How do you cover a broad, greasy protein surface with a few helices? The site on this target, an S-layer homology domain-containing protein from Paenibacillaceae, is lined mostly with aliphatic and aromatic side chains, and an 85-residue minibinder has to fit against them.

Target sequence: MENGASPFSDVKGAEWYASAIQTAYSYKLIDGLNDGTFRPTDSVTREQAIAILAKAMEITGLKAKLPAVEASESLRPFADADSVSKWAQPGMISCLQAGMISGRNGTQLAPKAFITRAEVAEIVQKLLQKSELI

Starting binder: SLSNLMADDLVSLFEKIIEKQKLDDQKKANLKLLISQQKFIKAKNNGDPKAEKYFEEMKKLAKKYPFSKKVLIVSIIAFALVVFN

Predicted structure:
Amino acid sequence: MENGASPFSDVKGAEWYASAIQTAYSYKLIDGLNDGTFRPTDSVTREQAIAILAKAMEITGLKAKLPAVEASESLRPFADADSVSKWAQPGMISCLQAGMISGRNGTQLAPKAFITRAEVAEIVQKLLQKSELI
Amino acid sequence: SLSNLMADDLVSLFEKIIEKQKLDDQKKANLKLLISQQKFIKAKNNGDPKAEKYFEEMKKLAKKYPFSKKVLIVSIIAFALVVFN
Repeated sequence: MENGASPFSDVKGAEWYASAIQTAYSYKLIDGLNDGTFRPTDSVTREQAIAILAKAMEITGLKAKLPAVEASESLRPFADADSVSKWAQPGMISCLQAGMISGRNGTQLAPKAFITRAEVAEIVQKLLQKSELI
Repeated sequence: SLSNLMADDLVSLFEKIIEKQKLDDQKKANLKLLISQQKFIKAKNNGDPKAEKYFEEMKKLAKKYPFSKKVLIVSIIAFALVVFN
């Protein structure tokens, strides 16, 4: 594996996680921030994690199975739909259409809440199942 | 820490799936790769030298089983979302 310089100013090449970040960047799963940083010590919000998941669905082929039709109606059942960042809406819609997420308590997307590790486990399991990898 | 507890949750979930579902050897290997990865992350976060053991387990799985690009992508996502939460 390559041990070269990180694409992000705040990810040192000597850090144990640096090669994984470089790999995720090379697959277009993450873009970093506009200031050239990744912020590896910041907690990840649900809408951030879902945007990464949506990019993963493109690579695994799951997104190609979804309707091409604009489906903003997928957001309508959720009382907090307006709090989803504009940049996160396409990924959120895709993940809802794919059944990867169903919202907290059926009525909240909770886009600004930090994603829990239990939620990550569920998402990873669903991605594996729906991509026929388990 | 919280990350240590969550790594145990992910490992426990995936181990239950291996135990309770009829999966072929490749699908079991897909889950075992993720299990070893989560143990590696936990060991790294704790400064535990057993991290090398778990990394070697991942390498042994990769020698024995062809992991598709799709599986590798899922493993990278699981890594990113777990390490940084």

All structures and outcomes here are computed predictions, not laboratory measurements. Each mutant is built on and compared with the template, the best design so far.

## K27V and F84R

Binder Lys27 touches target Leu133 and Ile134, while binder Phe84 lies against target Tyr17, Ile21, Phe38 and Pro40. Would you expect K27V with F84R to destabilise the complex?

Yes, it is predicted to be greatly destabilised. No reliable pose emerges. A charge in the ring's nonpolar niche is a plausible cause, though either change could contribute.

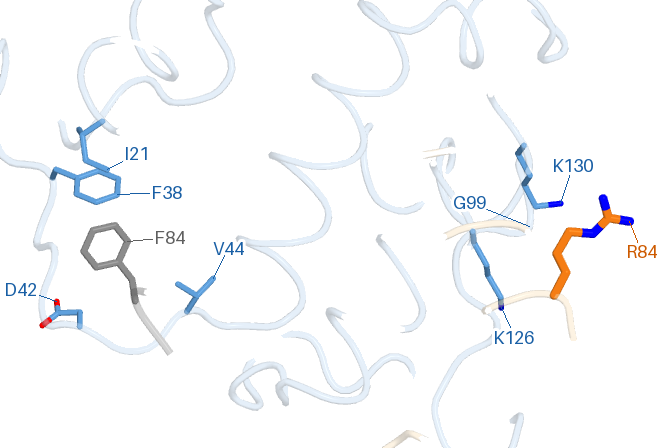
F84R laid onto the template's pose near target Ile21, Phe38 and Val44, with the old side chain gray, the new one orange and target residues blue. Only one of the repeated predictions is pictured each time, with dashes for its possible hydrogen bonds; the text follows the consensus of the predictions, so the two can differ.

## K69F

Binder Lys69, in helix 4, rests on target Tyr27. How would K69F change engagement with the target?

It sharply weakens predicted engagement. Pairing two rings sounds attractive, but the binder's placement becomes uncertain, leaving no contacts to explain the loss.

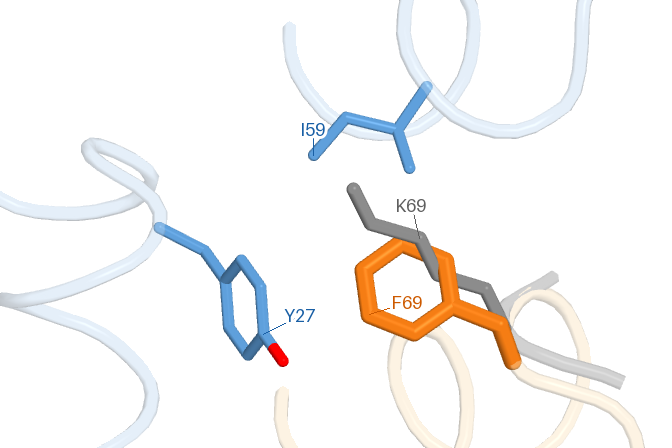
K69F beside target Tyr27 and Ile59.

## K27F and I73V

Binder Lys27 meets target Leu133 and Ile134, and binder Ile73 meets target Tyr27, Leu29 and Ile59. What verdict would you give K27F with I73V?

Unfavourable: predicted binding falls steeply, with no dependable pose. Valine may leave a gap, or phenylalanine may fit poorly; the pair cannot tell us which.

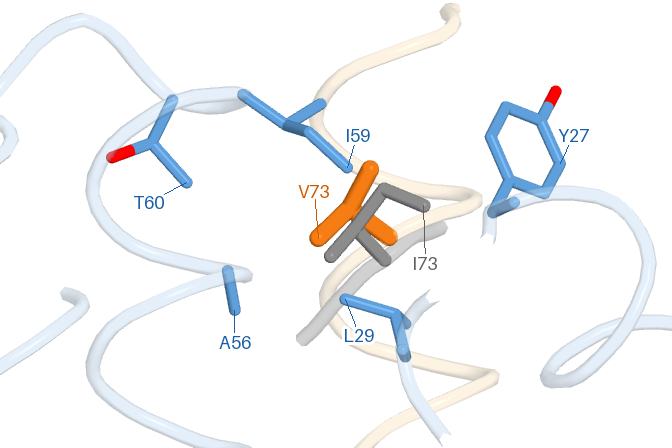
I73V among target Tyr27, Leu29 and Ile59.

## K69I and I76F

Binder Lys69 and Ile76 both touch target Tyr27, and Ile76 also reaches target Thr23 and Ala24. How would you rate K69I with I76F?

Harmful to binding, the prediction says. The docking is uncertain, but the ring may crowd the target helix, and losing lysine may also matter.

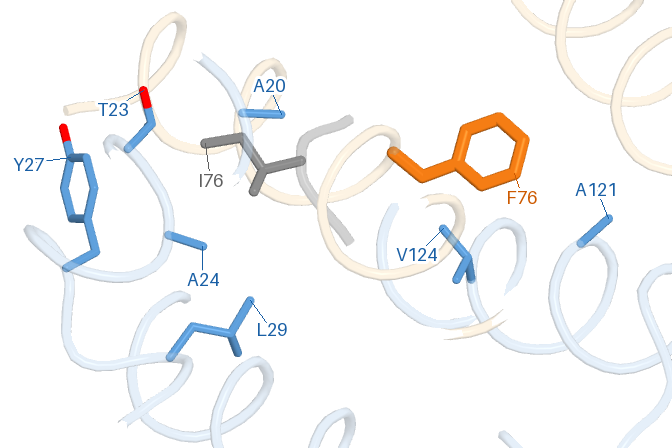
I76F facing target Thr23, Ala24 and Tyr27.

## F79Y

Binder Phe79 nestles against target Trp16, Tyr17 and Ala20. Is binding weaker or stronger with F79Y?

Much weaker, as modelled, and no clear pose remains. Tyrosine adds only a hydroxyl, which may lack room or a hydrogen-bond partner here.

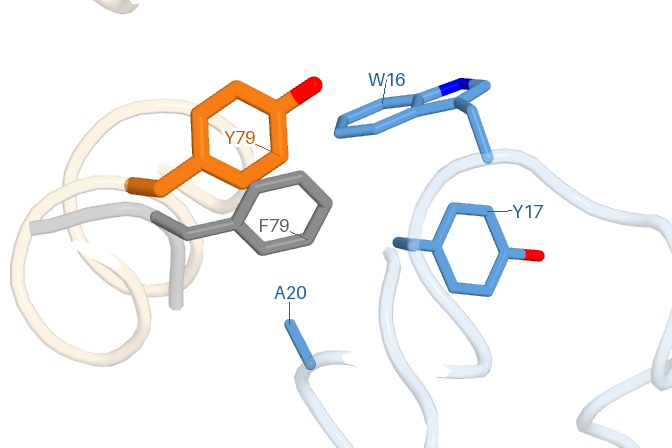
F79Y near target Trp16, Tyr17 and Ala20.

## I76L

Binder Ile76 lies on target Thr23, Ala24 and Tyr27. What binding outcome would you expect from I76L, which moves a methyl branch outward?

Predicted binding is greatly improved, and this becomes the template. Leucine touches target Thr23, Tyr27 and Leu29, while binder Asp8 gains a backbone-to-backbone hydrogen bond with target Ala118. The new shape may let the whole binder seat better.

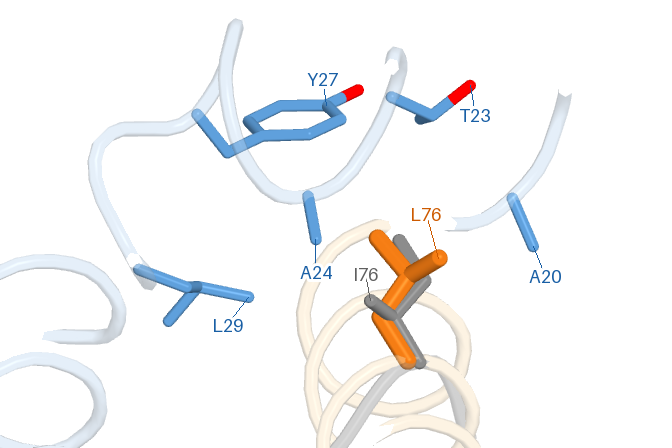
I76L against target Thr23, Tyr27 and Leu29.

## L10V and F40M

Binder Leu10, in helix 1, covers target Ala121 and Val124; binder Phe40, in helix 2, meets target Trp16. Would L10V with F40M destabilise the complex?

Yes, severely, according to the prediction. Valine keeps only Ala121 and methionine merely grazes Trp16. Thinner packing at both spots probably outweighs a new contact between binder Leu76 and target Ala20.

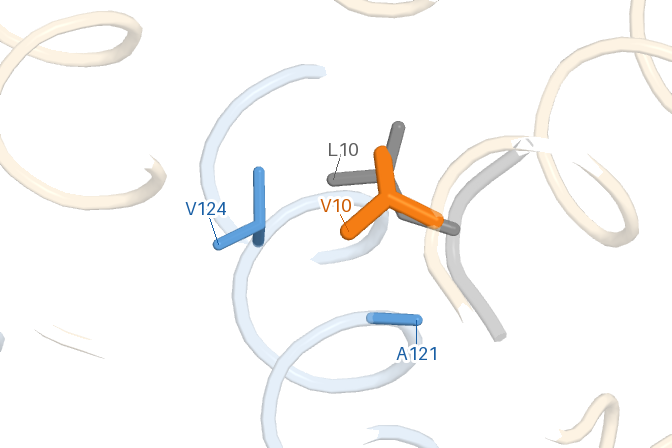
L10V beside target Ala121 and Val124.

## L13F and F40L

Binder Leu13 contacts target Ala121 and Gln125, and binder Phe40 contacts target Trp16. How would L13F with F40L alter engagement?

Modelled engagement weakens greatly, with no trustworthy placement. Extra bulk at position 13 or the missing ring at 40 could be responsible.

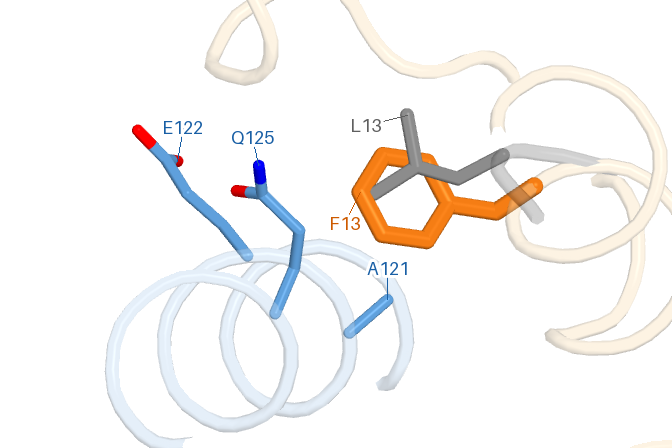
L13F near target Ala121, Glu122 and Gln125.

## A78F and F84E

Binder Ala78 just brushes target Val124, while binder Phe84 sits on target Phe38 and Pro40. What is your verdict on A78F with F84E?

Unfavourable: computed binding drops sharply and the pose is unresolved. A ring may not fit alanine's space, and glutamate would be costly to bury against nonpolar groups.

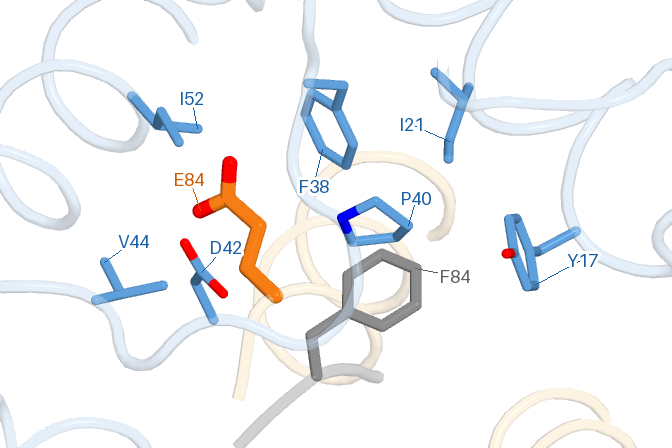
F84E near target Ile21, Phe38 and Pro40.

## L72K and I77V

Binder Leu72 has no lasting target contact, whereas binder Ile77 touches target Leu29, Ile52 and Ala56. How would you rate L72K with I77V?

Beneficial for predicted binding, so both changes enter the template. Valine keeps Leu29 and Ile52, and binder Ile73 and Ala78 now pack against target Ala56 and Val124, respectively. The smaller residue may let the helix settle, while lysine, still without a steady partner, may suit solvent. Neither effect is isolated.

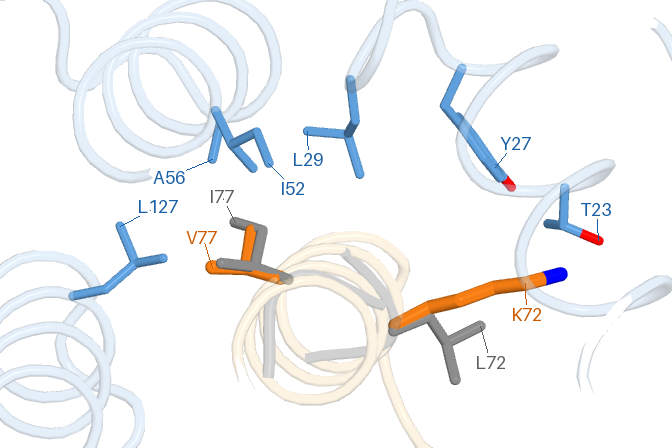
I77V and L72K with target Tyr27, Leu29, Ile52 and Ala56.

## D9F and L81H

Binder Asp9 skims target Arg117 and Ala121, and binder Leu81 presses on target Ala49 and Val120. Weaker or stronger with D9F and L81H?

Far weaker in the prediction, without a convincing pose. Histidine brings polarity to a nonpolar patch, and removing aspartate may forfeit attraction to arginine.

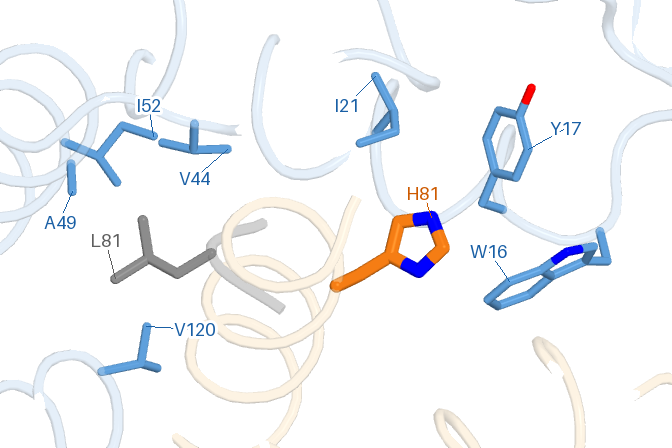
L81H laid onto the template's pose near target Ala49, Ile52 and Val120.

## F79K

Binder Phe79 now touches target Trp16, Tyr17, Ala20 and Ile21. How should F79K compare with the template?

Binding is expected to be impaired. Lysine retains only Ala20, and binder Phe40 loses target Trp16. Binder Asn45 gains a hydrogen bond to that tryptophan, but the new contacts apparently cannot replace the ring's packing.

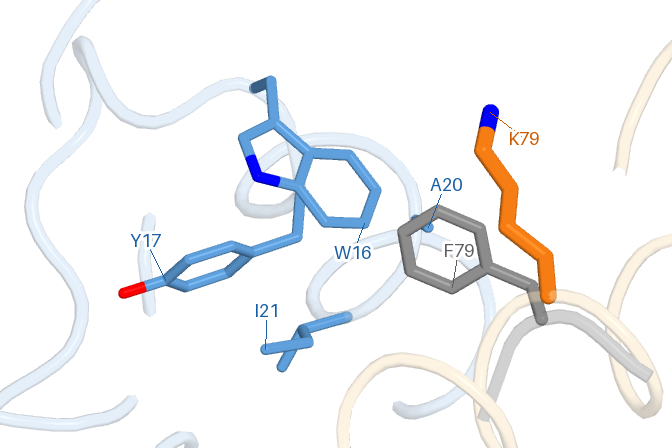
F79K among target Trp16, Tyr17, Ala20 and Ile21.

## L34F and L76V

Binder Leu34 meets target Leu128; binder Leu76 spans target Thr23, Ala24, Tyr27 and Leu29. Would you expect L34F with L76V to destabilise the complex?

No, predicted stability stays about the same, and the template is kept. Valine loses Tyr27 and Leu29, while phenylalanine adds target Val124. Gains and losses may cancel.

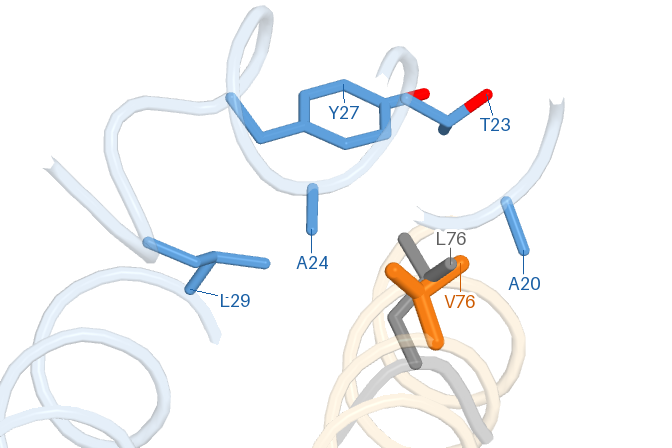
L76V facing target Thr23, Ala24, Tyr27 and Leu29.

## K22N and N85Q

Binder Lys22, in a loop, has no steady target partner, and the terminal Asn85 lightly touches target Val44, Ile115, Arg117 and Val120. How would K22N with N85Q change engagement?

Predicted engagement is essentially unchanged, so neither is adopted. Glutamine hydrogen-bonds to the Ile115 backbone, and its own backbone bonds to Arg117; binder Asn22 stays unengaged. Such bonds may do little more than replace bonds to water.

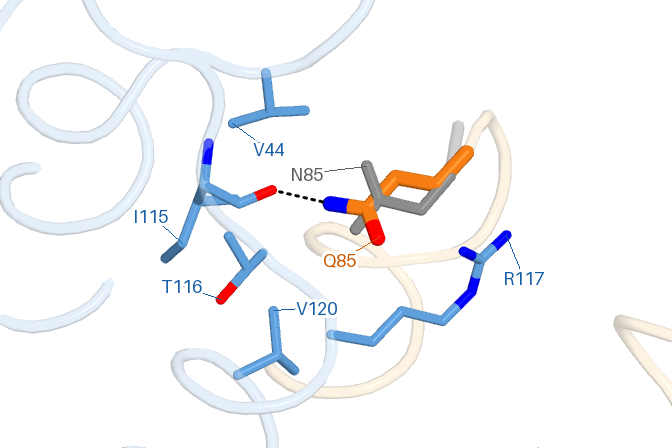
N85Q near target Val44, Ile115 and Arg117.

## L34K and F84G

Binder Leu34 leans on target Leu128, and binder Phe84 on target Phe38 and Pro40. What verdict fits L34K with F84G?

Unfavourable: modelled binding plunges, and no pose is credible. Lysine introduces charge and glycine removes a side chain, so two hydrophobic contacts are probably compromised.

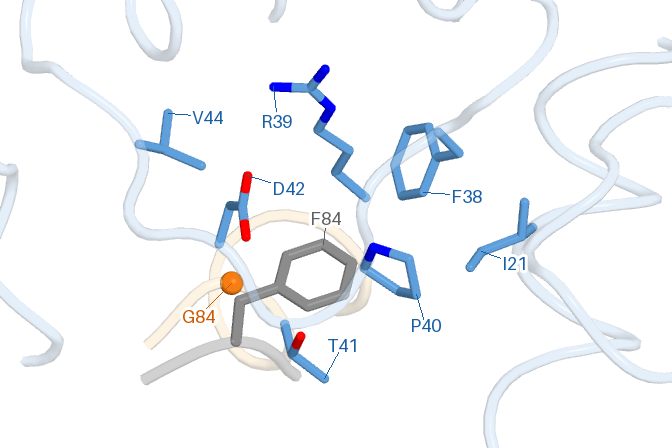
F84G beside target Ile21, Phe38 and Pro40.

## L31A and K44E

In binder helix 2, Leu31 touches target Ile134 and Lys44 lies along target Trp16. How would you rate L31A with K44E?

Harmful to predicted binding. Glutamate still contacts Trp16, but alanine scarcely reaches Ile134, and binder Leu34 loses target Leu128. Looser packing may be the cause, or a negative charge may suit the ring less well.

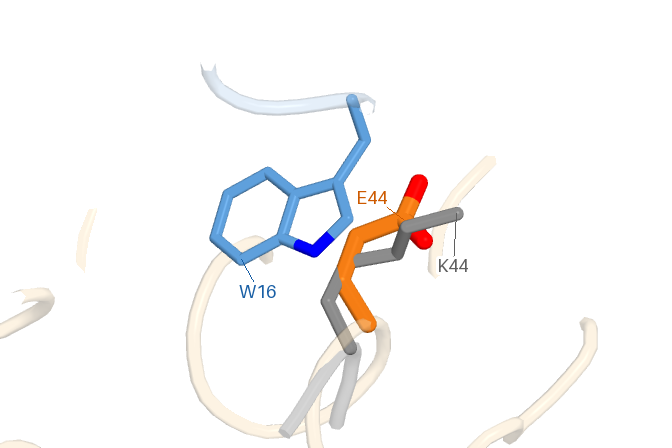
K44E beside target Trp16.

## V71M and A80L

Binder Val71 contacts target Leu133, while binder Ala80 hardly reaches target Val44 and Ile52. Weaker or stronger with V71M and A80L?

Stronger, as computed, and both join the template. Methionine keeps Leu133, and leucine packs against target Leu29 and Ile52, plausibly filling spare space. Binder Leu2, Leu5 and Met6 gain contact with target Arg117, although binder Asp8 loses its backbone bond. The credit belongs to the pair.

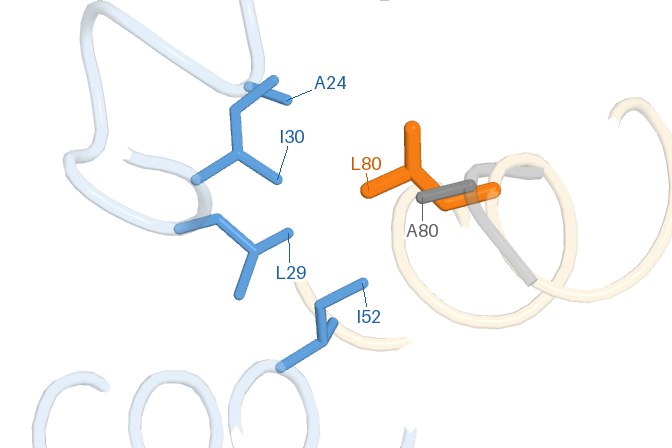
A80L among target Ala24, Leu29, Ile30 and Ile52.

## I17W and I73T

Binder Ile17 grazes target Gln125 and Ile134; binder Ile73 sits among target Tyr27, Ala56, Ile59 and Thr60. What outcome would you expect from I17W with I73T?

Predicted binding is greatly impaired. Tryptophan finds no steady contact, and threonine touches target Leu29, Ala56 and Ile59, a poor setting for a hydroxyl. Target Arg117 trades binder Leu2, Leu5 and Met6 for binder Ile41, suggesting a shifted pose.

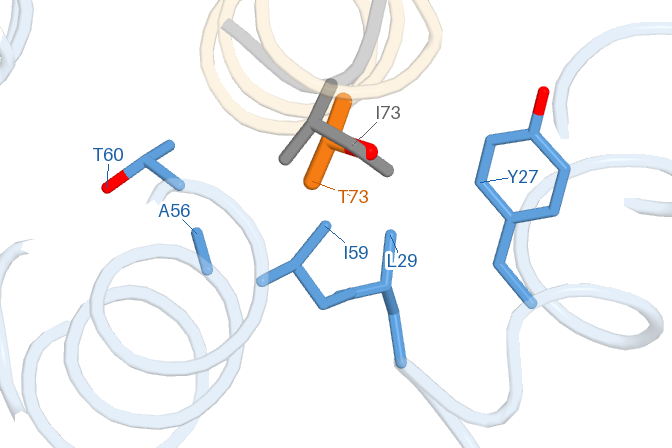
I73T among target Tyr27, Leu29, Ala56 and Ile59.

## L76W

Binder Leu76 covers target Thr23, Ala24, Tyr27 and Leu29. Would L76W destabilise the complex?

Yes, the complex is predicted to be less stable. Tryptophan keeps only Thr23 and Tyr27, and binder Leu2, Leu5 and Met6 release target Arg117. The large ring probably cannot tuck in as leucine does.

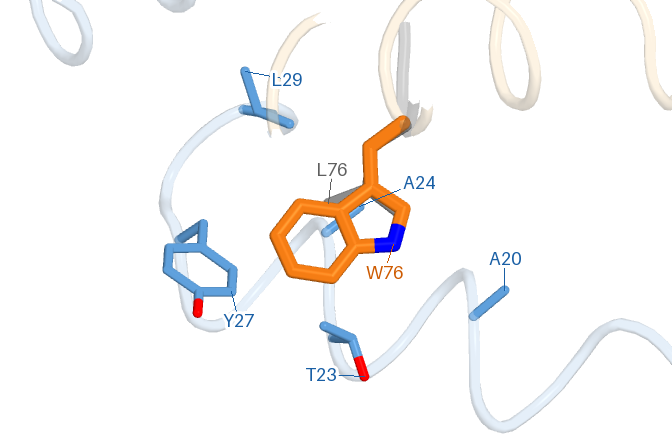
L76W against target Thr23, Ala24, Tyr27 and Leu29.

## What this target wants

The best design is the V71M and A80L mutant, which also carries I76L, L72K and I77V. It is predicted to bind far better than the start, with a confidently modelled interface.

Final sequence: SLSNLMADDLVSLFEKIIEKQKLDDQKKANLKLLISQQKFIKAKNNGDPKAEKYFEEMKKLAKKYPFSKKMKIVSLVAFLLVVFN

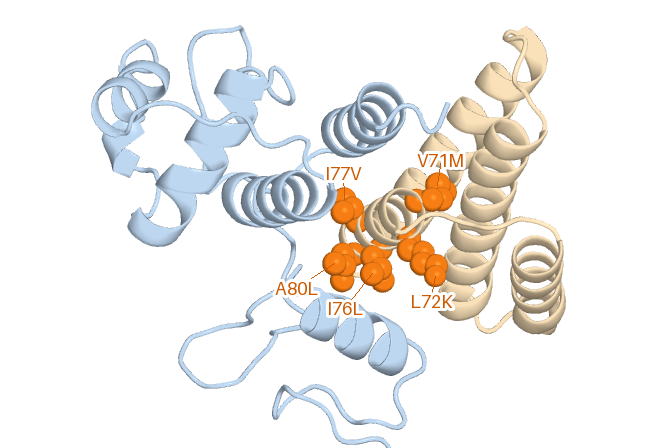
The final complex, with the target pale blue, the binder pale orange and side chains that differ from the start as orange spheres.

The predictions favour a closely fitted aliphatic face on binder helix 4. Ile73, Leu76, Val77, Leu80 and Leu81 cover the surface around target Tyr27, Leu29, Ile52 and Val120. Leucine at 76 has the clearest individual support, outperforming isoleucine and tryptophan, while the other retained changes come in pairs.

They also favour phenylalanine at binder position 79, beside target Trp16 and Tyr17, and probably at 84, beside target Phe38 and Pro40, although 84 is only ever changed with a partner. Binder helices 1 and 2 add nonpolar support through Leu10, Leu31, Leu34 and Phe40, and binder Asp9 forms a salt bridge with target Arg117.

The predictions discourage polar or charged groups at the binder's hydrophobic contacts, and large rings at 69 or 76. Extra hydrogen bonds at the tail bring no evident gain. Above all, they favour nonpolar side chains sized to the space the target leaves.